Side-chain swaps in a minibinder against a YqcI/YcgG family protein

Target, an Actinomycetes YqcI/YcgG family protein (possibly a single domain): MAENVIGEIPEWGPECIRDLQETLLSSTSPFPCTFAVSGTKRDSLRFGFVESLDDRSTWDALGDTLDAYLSGYKELGRETSLIVFFRPDGRTRTMEEYRAKFWSVLQHLHDTDESPWPAEVPHDTDDPWWEFSYGDTPIFVVCNTPAHVLRRSRHSPVFFITFQPRWVFEELGADTAPGAAARRIIRKRLSRYDAVEASEELGSYGDPDNREWRQYFLADSSDAPEAEAGRCPFRPRDGERVTAGQATGLDSTMRLEPRTVGDV

Starting binder, 76 residues: SDEEDERKEAFLERHPDFKRKYERILDDGRRTGDSAAFFFARIILQAVVDDDDEDDELFELASEALNLYAARLDRR

The two are predicted to dock like this:
């Protein structure tokens, strides 16, 4: 356990890890994302902890945790991701409150990131090729909350965020026939696991109608009003709209080739 | 778990064409050092073994996935 943790293990941490591992390894309710299941079996997942979802002064530890993870994650193999638990406080917030906290955490990471935004990732969140990035690394992000009930794949007794670097899926991109086939398998497993239909937001990275960031925090069902989210809450500091004179040479955005995005 | 490993082995023995494709992908991963081959093979086998053997659709999807990967190997 300690060897898979980045940073200190709080007294509440071991239970969070055990609960997640039981979910991912369940034989009676097989978890849909075979990538996460495999990562658990191979001990390639890493874990971090934040002491408070409400006290922003505790969020700086997350940047330190991500920095450490990103410095060596490729040595763990393709079946890796970083999972960060936030200390539970005995209350279940509303879906809207959890969504706001999720985006505030991502914004905090961005605002305190000492690395430049990756040259290959656009700054405009309305661009189909946009992906959250930190430490010069594009990262697919997923949030699990206690407020999720019907969408069991996004439920957790503890609010947590999963960070999955783009590199994990590069060889199995949706633009490859094997990658597309793997995604169909995961979607079929998902339809059996959740009490609701798969989200329409589970699209392929780069498709004109897809916005990966809509997959990070899913509504509990397609009927929920928050499922019709408008523009991305994320506000880039060095966005694509920086003037050409100030952005030339170092801040230019570059479009990327299509790549695989995790369905869960 | 020992039970899960036994189920995987039993499945592969019941489906020799699937087993041959699965093992070919693993052999390629060993020769090339590409962890993606191992990763792909593991997630596909896990998906069909986790499911009831009676789900022909998952088996067909998994067989297709292995076929598509093997076709990539033939082009190299």
């Amino acid at each position: 356990m300690a060897e898979n943790v980045i940073g200190e293990i709080p007294e509440w941490g071991p239970e969070c890890i055990r609960d997640l591992q039981e979910t991912l390894l369940s034989s009676t309710s097989p978890f849909p994302c075979t990538f996460a299941v495999s990562g658990t079996k191979r001990d390639s997942l890493r874990f971090g902890f934040v002491e408070s979802l409400d006290d922003r002064s505790t969020w700086d530890a997350l940047g330190d945790t991500l920095d450490a993870y990103l410095s060596g994650y490729k040595e763990l193999g393709r079946e890796t991701s970083l999972i960060v638990f936030f200390r539970p406080d005995g209350r279940t917030r509303t879906m809207e409150e959890y969504r706001a906290k999720f985006w505030s955490v991502l914004q905090h990471l961005h605002d305190t990131d000492e690395s430049p935004w990756p040259a290959e990732v656009p700054h405009d969140t309305d661009d189909p090729w946009w992906e959250f990035s930190y430490g010069d690394t594009p990262i697919f992000v997923v949030c699990n909350t206690p407020a999720h009930v019907l969408r069991r794949s996004r439920h957790s007794p503890v609010f947590f965020i999963t960070f999955q670097p783009r590199w994990v899926f590069e060889e199995l991109g949706a633009d490859t026939a094997p990658g597309a086939a793997a995604r169909r398998i995961i979607r079929k497993r998902l339809s059996r696991y959740d009490a609701v239909e798969a989200s329409e937001e589970l699209g392929s990275y780069g498709d004109p109608d897809n916005r990966e960031w809509r997959q990070y925090f899913l509504a509990d069902s397609s009927d929920a009003p928050e499922a019709e989210a408008g523009r991305c809450p994320f506000r880039p500091r060095d966005g694509e709209r920086v003037t050409a004179g100030q952005a030339t040479g170092l801040d230019s955005t570059m479009r990327l080739e299509p790549r695989t995005v995790g369905d869960v | 778990s020992d039970e899960e490993d036994e189920r995987k082995e039993a499945f592969l023995e019941r489906h020799p064409d699937f087993k041959r494709k699965y093992e070919r992908i693993l052999d390629d991963g060993r020769r090339t050092g590409d962890s993606a081959a191992f990763f792909f093979a593991r997630i596909i086998l896990q998906a069909v073994v986790d499911d009831d053997d009676e789900d022909d659709e998952l088996f067909e999807l998994a067989s297709e996935a292995l076929n598509l990967y093997a076709a990539r190997l033939d082009r190299r």

The site combined nonpolar target residues (F35, L172, P178, I185) with basic ones (K41, R42, R78, R184, K188, R189, R192) and the acidic loop residues E79 and E171. The binder faced it mainly with helices 3 and 4. All structures and binding outcomes were computed from modelled interfaces, not measured. Each mutant was compared with the parent sequence, the best design up to that point.

1. According to the prediction, R42E made the binder no better or worse at holding the target. On helix 3, binder R42 had formed a salt bridge with target E79 while lying against the target's own R42. Glutamate only grazed target S38 and R42. Losing an attraction and a repulsion together may have cancelled out. The parent sequence stayed.

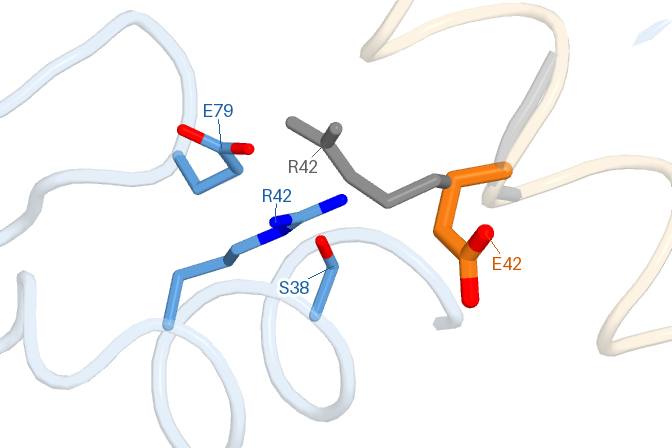
R42E near target S38, R42 and E79, with the old side chain gray, the new one orange and target residues blue. Each close-up shows one of several predicted models, with close polar atoms joined by dashes; some don't hold up in repeat predictions, and the text doesn't count them.

2. The F39R+E57D+Y69I mutant was expected to bind less tightly than the parent sequence, and was dropped. Binder F39 had packed against target F35, R78, E79 and L172. Arginine kept R78 and formed salt bridges with E79 and E171, but left both hydrophobic partners. On helix 4, the shorter D57 lost the salt bridge to target K188, while I69 still touched target P178. No swap could be blamed individually.

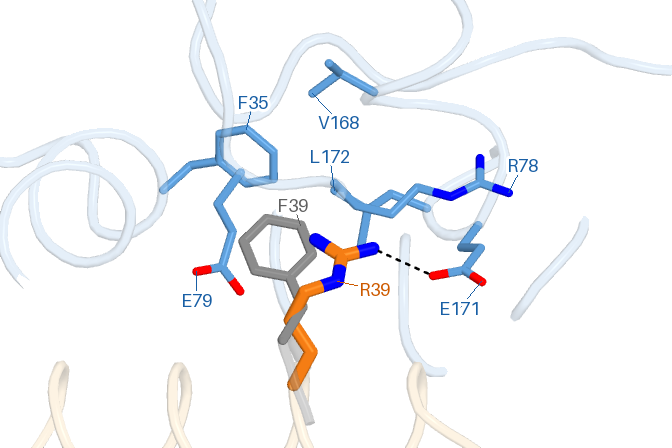
F39R among target F35, R78, E79, V168, E171 and L172.

3. Scoring E57N+Y69L suggested poorer binding, so neither swap was kept. The mutant could not be placed reliably on the target, leaving its contacts unknown. It removed the charge that paired with target K188 and the ring that rested on target P178, and either loss could have mattered.

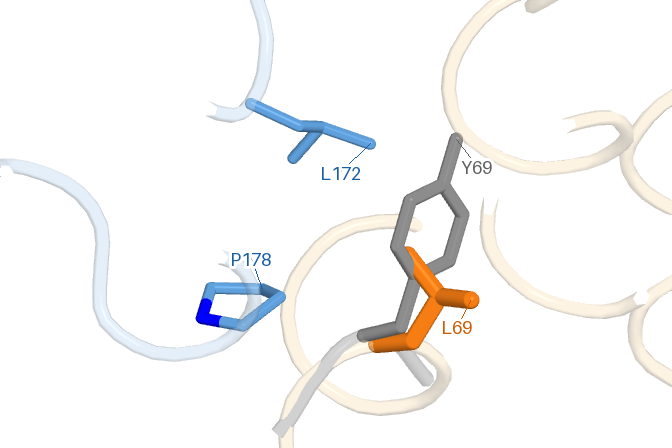
Y69L beside target L172 and P178.

4. F39I was predicted to make the binder far better at holding the target, and this mutant became the parent sequence. Isoleucine kept the packing on target R78, E79 and L172 but no longer reached F35. The binder's I43 backbone gained a hydrogen bond to target T34, and its Q46 and D50 gained packing on target T34 and R189. The smaller, branched side chain may have let helix 3 settle more snugly.

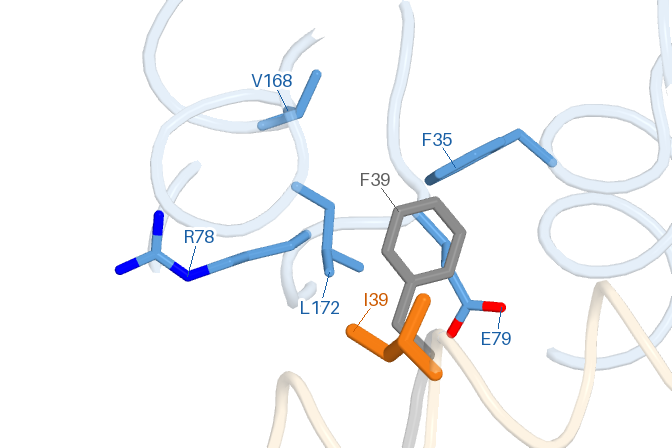
F39I among target F35, R78, E79, V168 and L172.

5. The L61A mutant was expected to bind far less tightly, and was discarded. On helix 4, binder L61 had rested on target I185, and with alanine the model found no dependable arrangement of the complex. A methyl group was probably too short to sustain this hydrophobic contact.

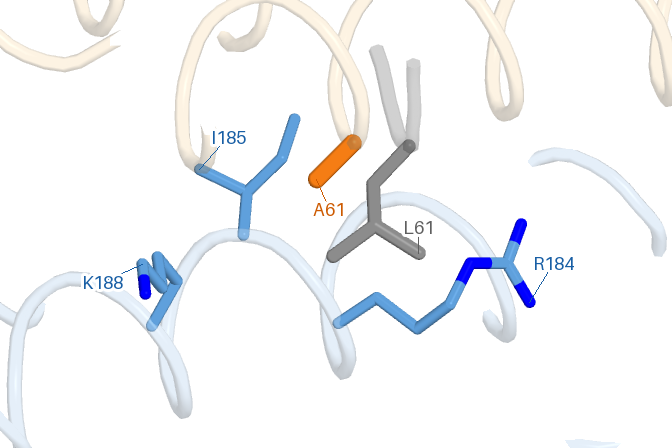
L61A facing target R184, I185 and K188.

6. Scoring F40Y suggested much poorer binding, so the parent sequence was retained. Tyrosine kept phenylalanine's packing on target L172 and P178 and added A182, but its hydroxyl made no hydrogen bond to the target. Binder I39 and I44 lost contact with target L172 and A182 respectively, and the I43 backbone lost its bond to target T34. In this setting, the hydroxyl may have nudged helix 3 out of place.

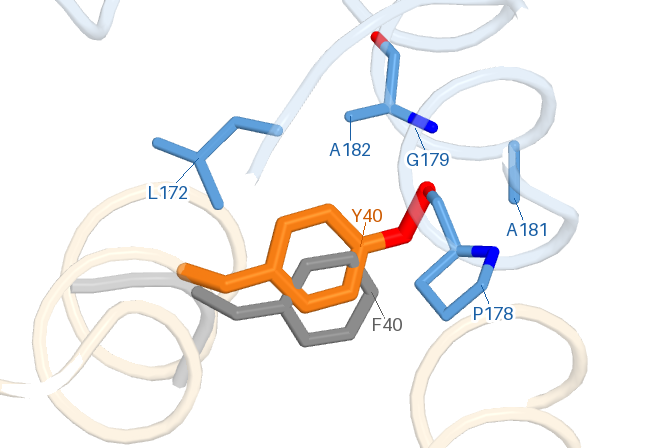
F40Y beside target L172, P178, G179, A181 and A182.

7. According to the prediction, A36V+F40Y+I43N improved the binder's hold, and all three swaps entered the parent sequence. V36 packed on target E171 and L172, as alanine had. Y40 now hydrogen-bonded to the backbone of target P178. N43 kept isoleucine's packing on target T34 and F35, and its polar amide allowed hydrogen bonds to T34, E79 and the F35 backbone. Since F40Y alone had fared badly, its effect apparently depended on the accompanying swaps, whose contributions were not separated.

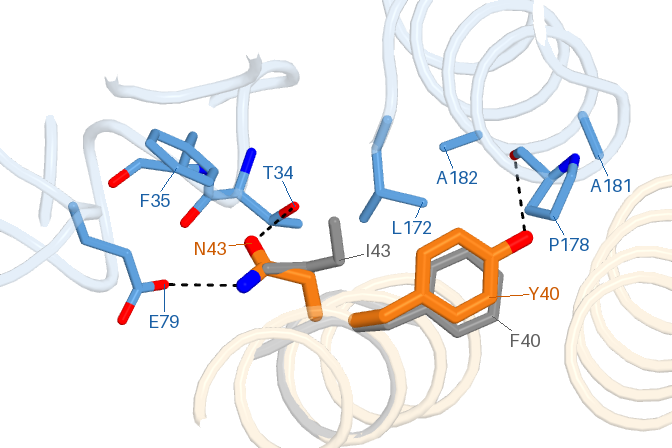
I43N and F40Y with target T34, F35, E79, L172, P178, A181 and A182.

8. The D51A mutant was expected to bind less tightly, and was set aside. In the loop between helices 3 and 4, binder D51 had formed a salt bridge with target R192, whereas alanine made no lasting contact. Binder Y40 moved its hydrogen bond from the target's P178 backbone to that of L172, and L61 left target I185. The charge pair probably helped to position the wider interface.

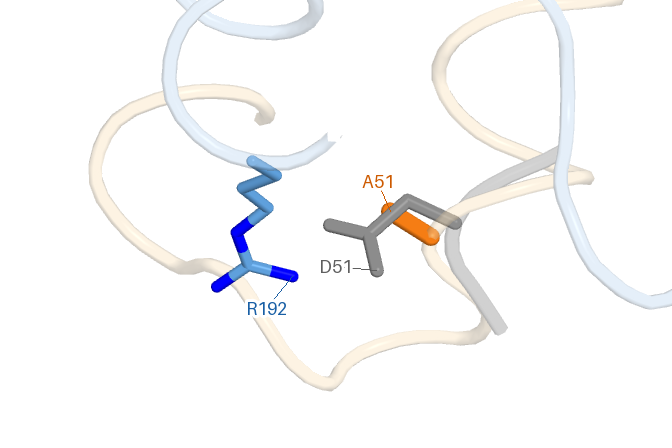
D51A opposite target R192.

9. Scoring S35E suggested poorer binding, and the swap was not kept. On helix 3, binder S35 had no stable target contact, and glutamate only brushed target G77 and R78, without a salt bridge. Binder Y69 lost its packing on target L172, while the A47 backbone gained a hydrogen bond to target R189. These shifts did not clearly explain the decline.

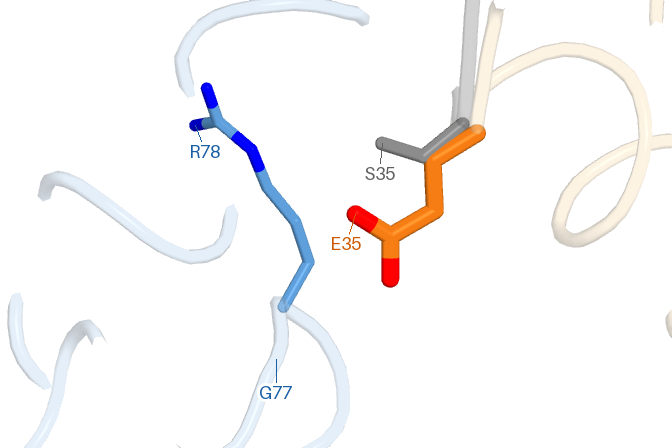
S35E near target G77 and R78.

10. Y40L+R42W+D50F was predicted to leave the binder far worse at holding the target, and was discarded. No reliable complex emerged. The swaps removed the hydroxyl that bonded to target P178 and the charges that paired with target E79 and R189. Since R42E had given up the E79 pairing harmlessly, the other losses or the new bulk seemed likelier causes.

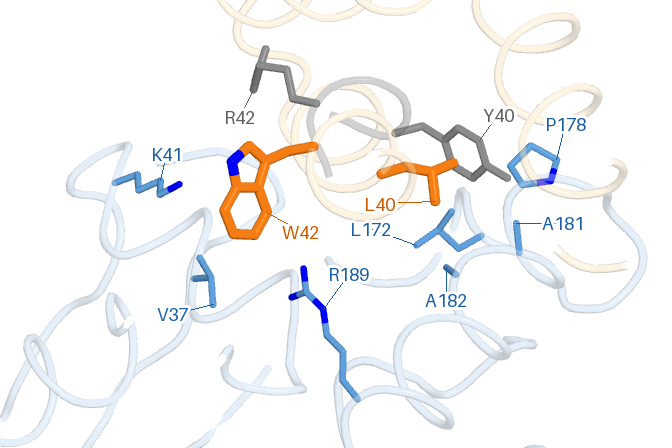
Y40L and R42W with target V37, K41, L172, P178, A181, A182 and R189.

11. The I39L+D55Y mutant was expected to bind far less tightly, so the parent sequence stood. Its position on the target was uncertain. Binder I39 had by now been packing on target F35, R78 and E79, and leucine branches differently. Tyrosine could not replace the salt bridges from binder loop residue D55 to target K188 and R192. Either swap could have been responsible.

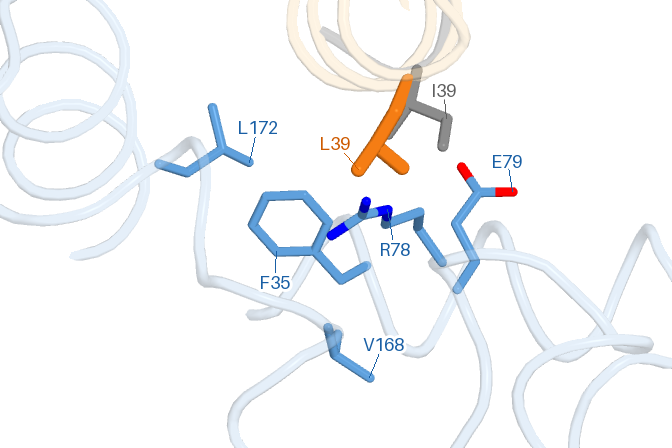
I39L among target F35, R78, E79, V168 and L172.

12. Scoring N43S+L68A suggested better binding, and this mutant became the parent sequence. S43 gave up asparagine's hydrogen bonds to target E79 and F35, but packed on T34 and F35 and bonded to T34 through its own backbone. On helix 4, A68 kept leucine's contacts with target A177 and P178. Binder I44 gained packing on target I185, L61 reached target R184, and the A47 backbone bonded to target R189. Together, the smaller side chains may have allowed a closer approach.

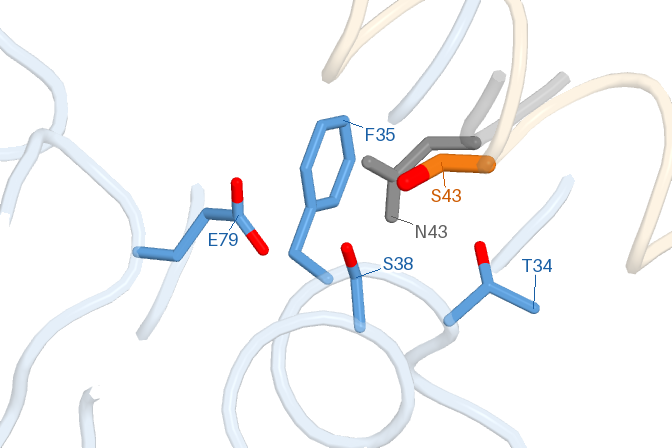
N43S beside target T34, F35, S38 and E79.

13. According to the prediction, R72Y weakened the binder's hold, and it was dropped. On helix 4, binder R72 had hydrogen-bonded to the backbone of target E171 and packed on P178. Tyrosine lost that bond and hardly reached P178, which binder A68 also left. Arginine's long, flexible hydrogen-bond donor probably suited this loop better than a rigid ring.

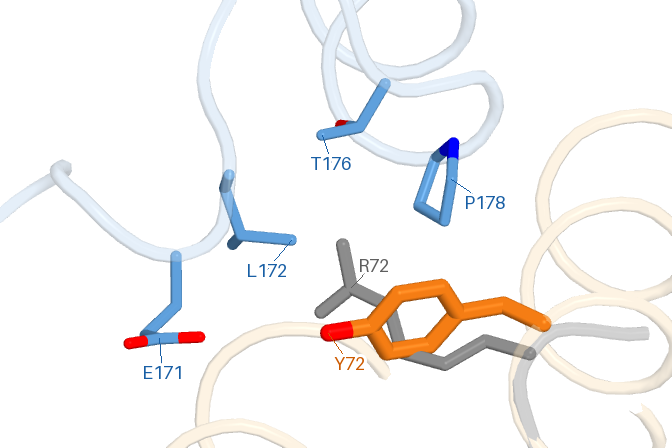
R72Y near target E171, L172, T176 and P178.

14. The R42E mutant of the current parent sequence was expected to bind about equally well, and was not adopted. Glutamate made no persistent contact, removing both the salt bridge to target E79 and the like-charge encounter with target R42. As in mutant 1, these may have offset each other.

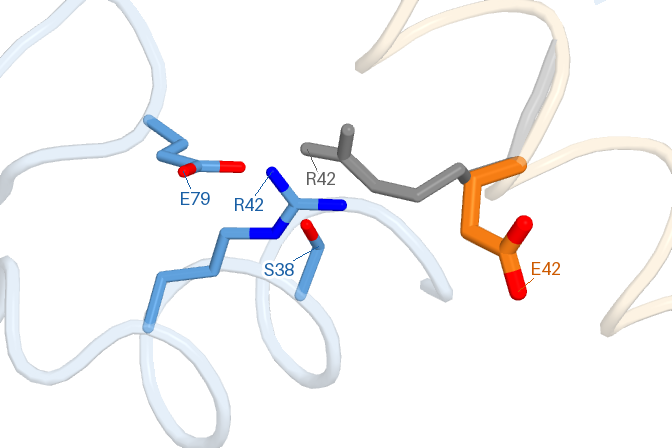
R42E near target S38, R42 and E79.

15. Scoring S35E in the current parent sequence suggested essentially unchanged binding, so serine stayed. Where serine had no steady partner, glutamate now packed on target G77 and R78 and hydrogen-bonded to the R78 backbone. This closer fit may explain why it fared better than in mutant 9, although it brought no predicted gain.

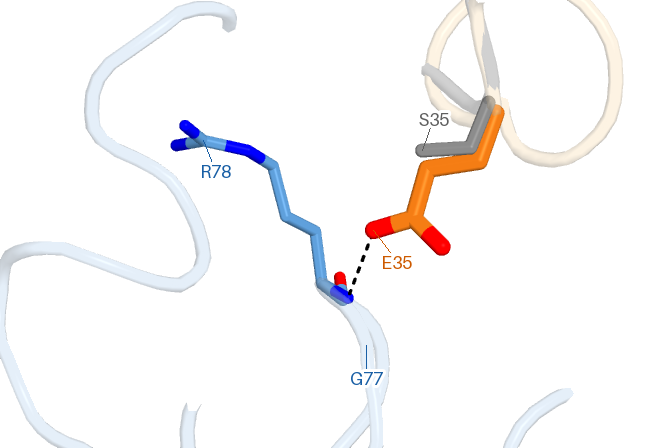
S35E beside target G77 and R78.

16. D17E+I44T was predicted to make the binder far worse at holding the target, and was not kept. Binder position 17, on helix 2, had no stable target contact with either residue. On helix 3, I44 had packed on target I185, which the smaller, polar threonine scarcely touched, and binder Y40 and S43 rearranged their hydrogen bonds. Lost hydrophobic packing was the likelier cause, though an effect of D17E on the fold could not be excluded.

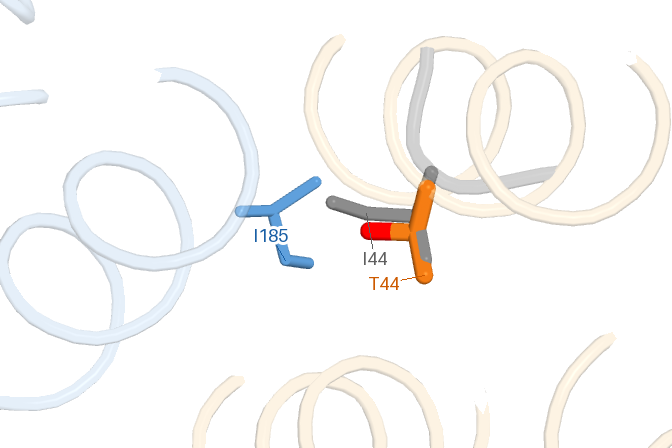
I44T facing target I185.

The best design overall was mutant 12, carrying A36V+F39I+F40Y+I43S+L68A relative to the start. It was predicted to bind far better than the starting binder, with a confidently modelled interface.

Final sequence: SDEEDERKEAFLERHPDFKRKYERILDDGRRTGDSVAFIYARSILQAVVDDDDEDDELFELASEALNAYAARLDRR

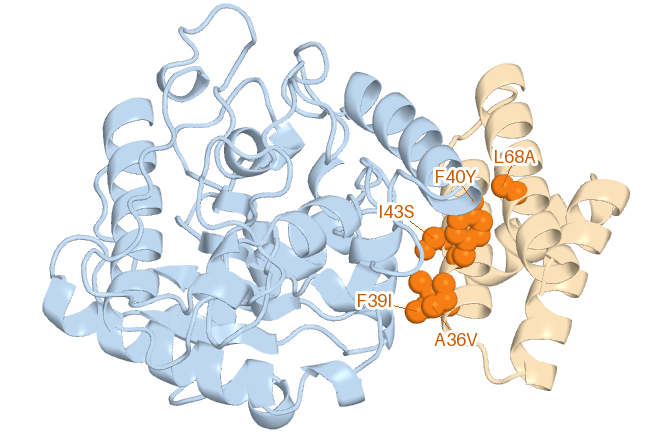
The final complex, with the target pale blue, the binder pale orange and side chains that differ from the start shown as orange spheres.

The predictions favored a closely fitted nonpolar core: isoleucine at binder position 39 against target F35, R78 and E79, and substantial aliphatic side chains at 44 and 61 against target I185. Small residues at 43 and 68, tested together, suited target T34/F35 and A177/P178. Tyrosine at 40, bonded to the target's P178 backbone, was favored only alongside other swaps, including valine at 36. Around this core, the models favored arginine at 72 for the target's E171 backbone and acidic residues at 50, 51, 55 and 57 facing target K188, R189 and R192, though only D51 was tested alone. Glutamate at 35 or 42 offered no predicted benefit. The changes to avoid, on these predictions, were shortening the side chains against I185, neutralizing the acidic patch, replacing R72 with tyrosine and introducing F40Y by itself.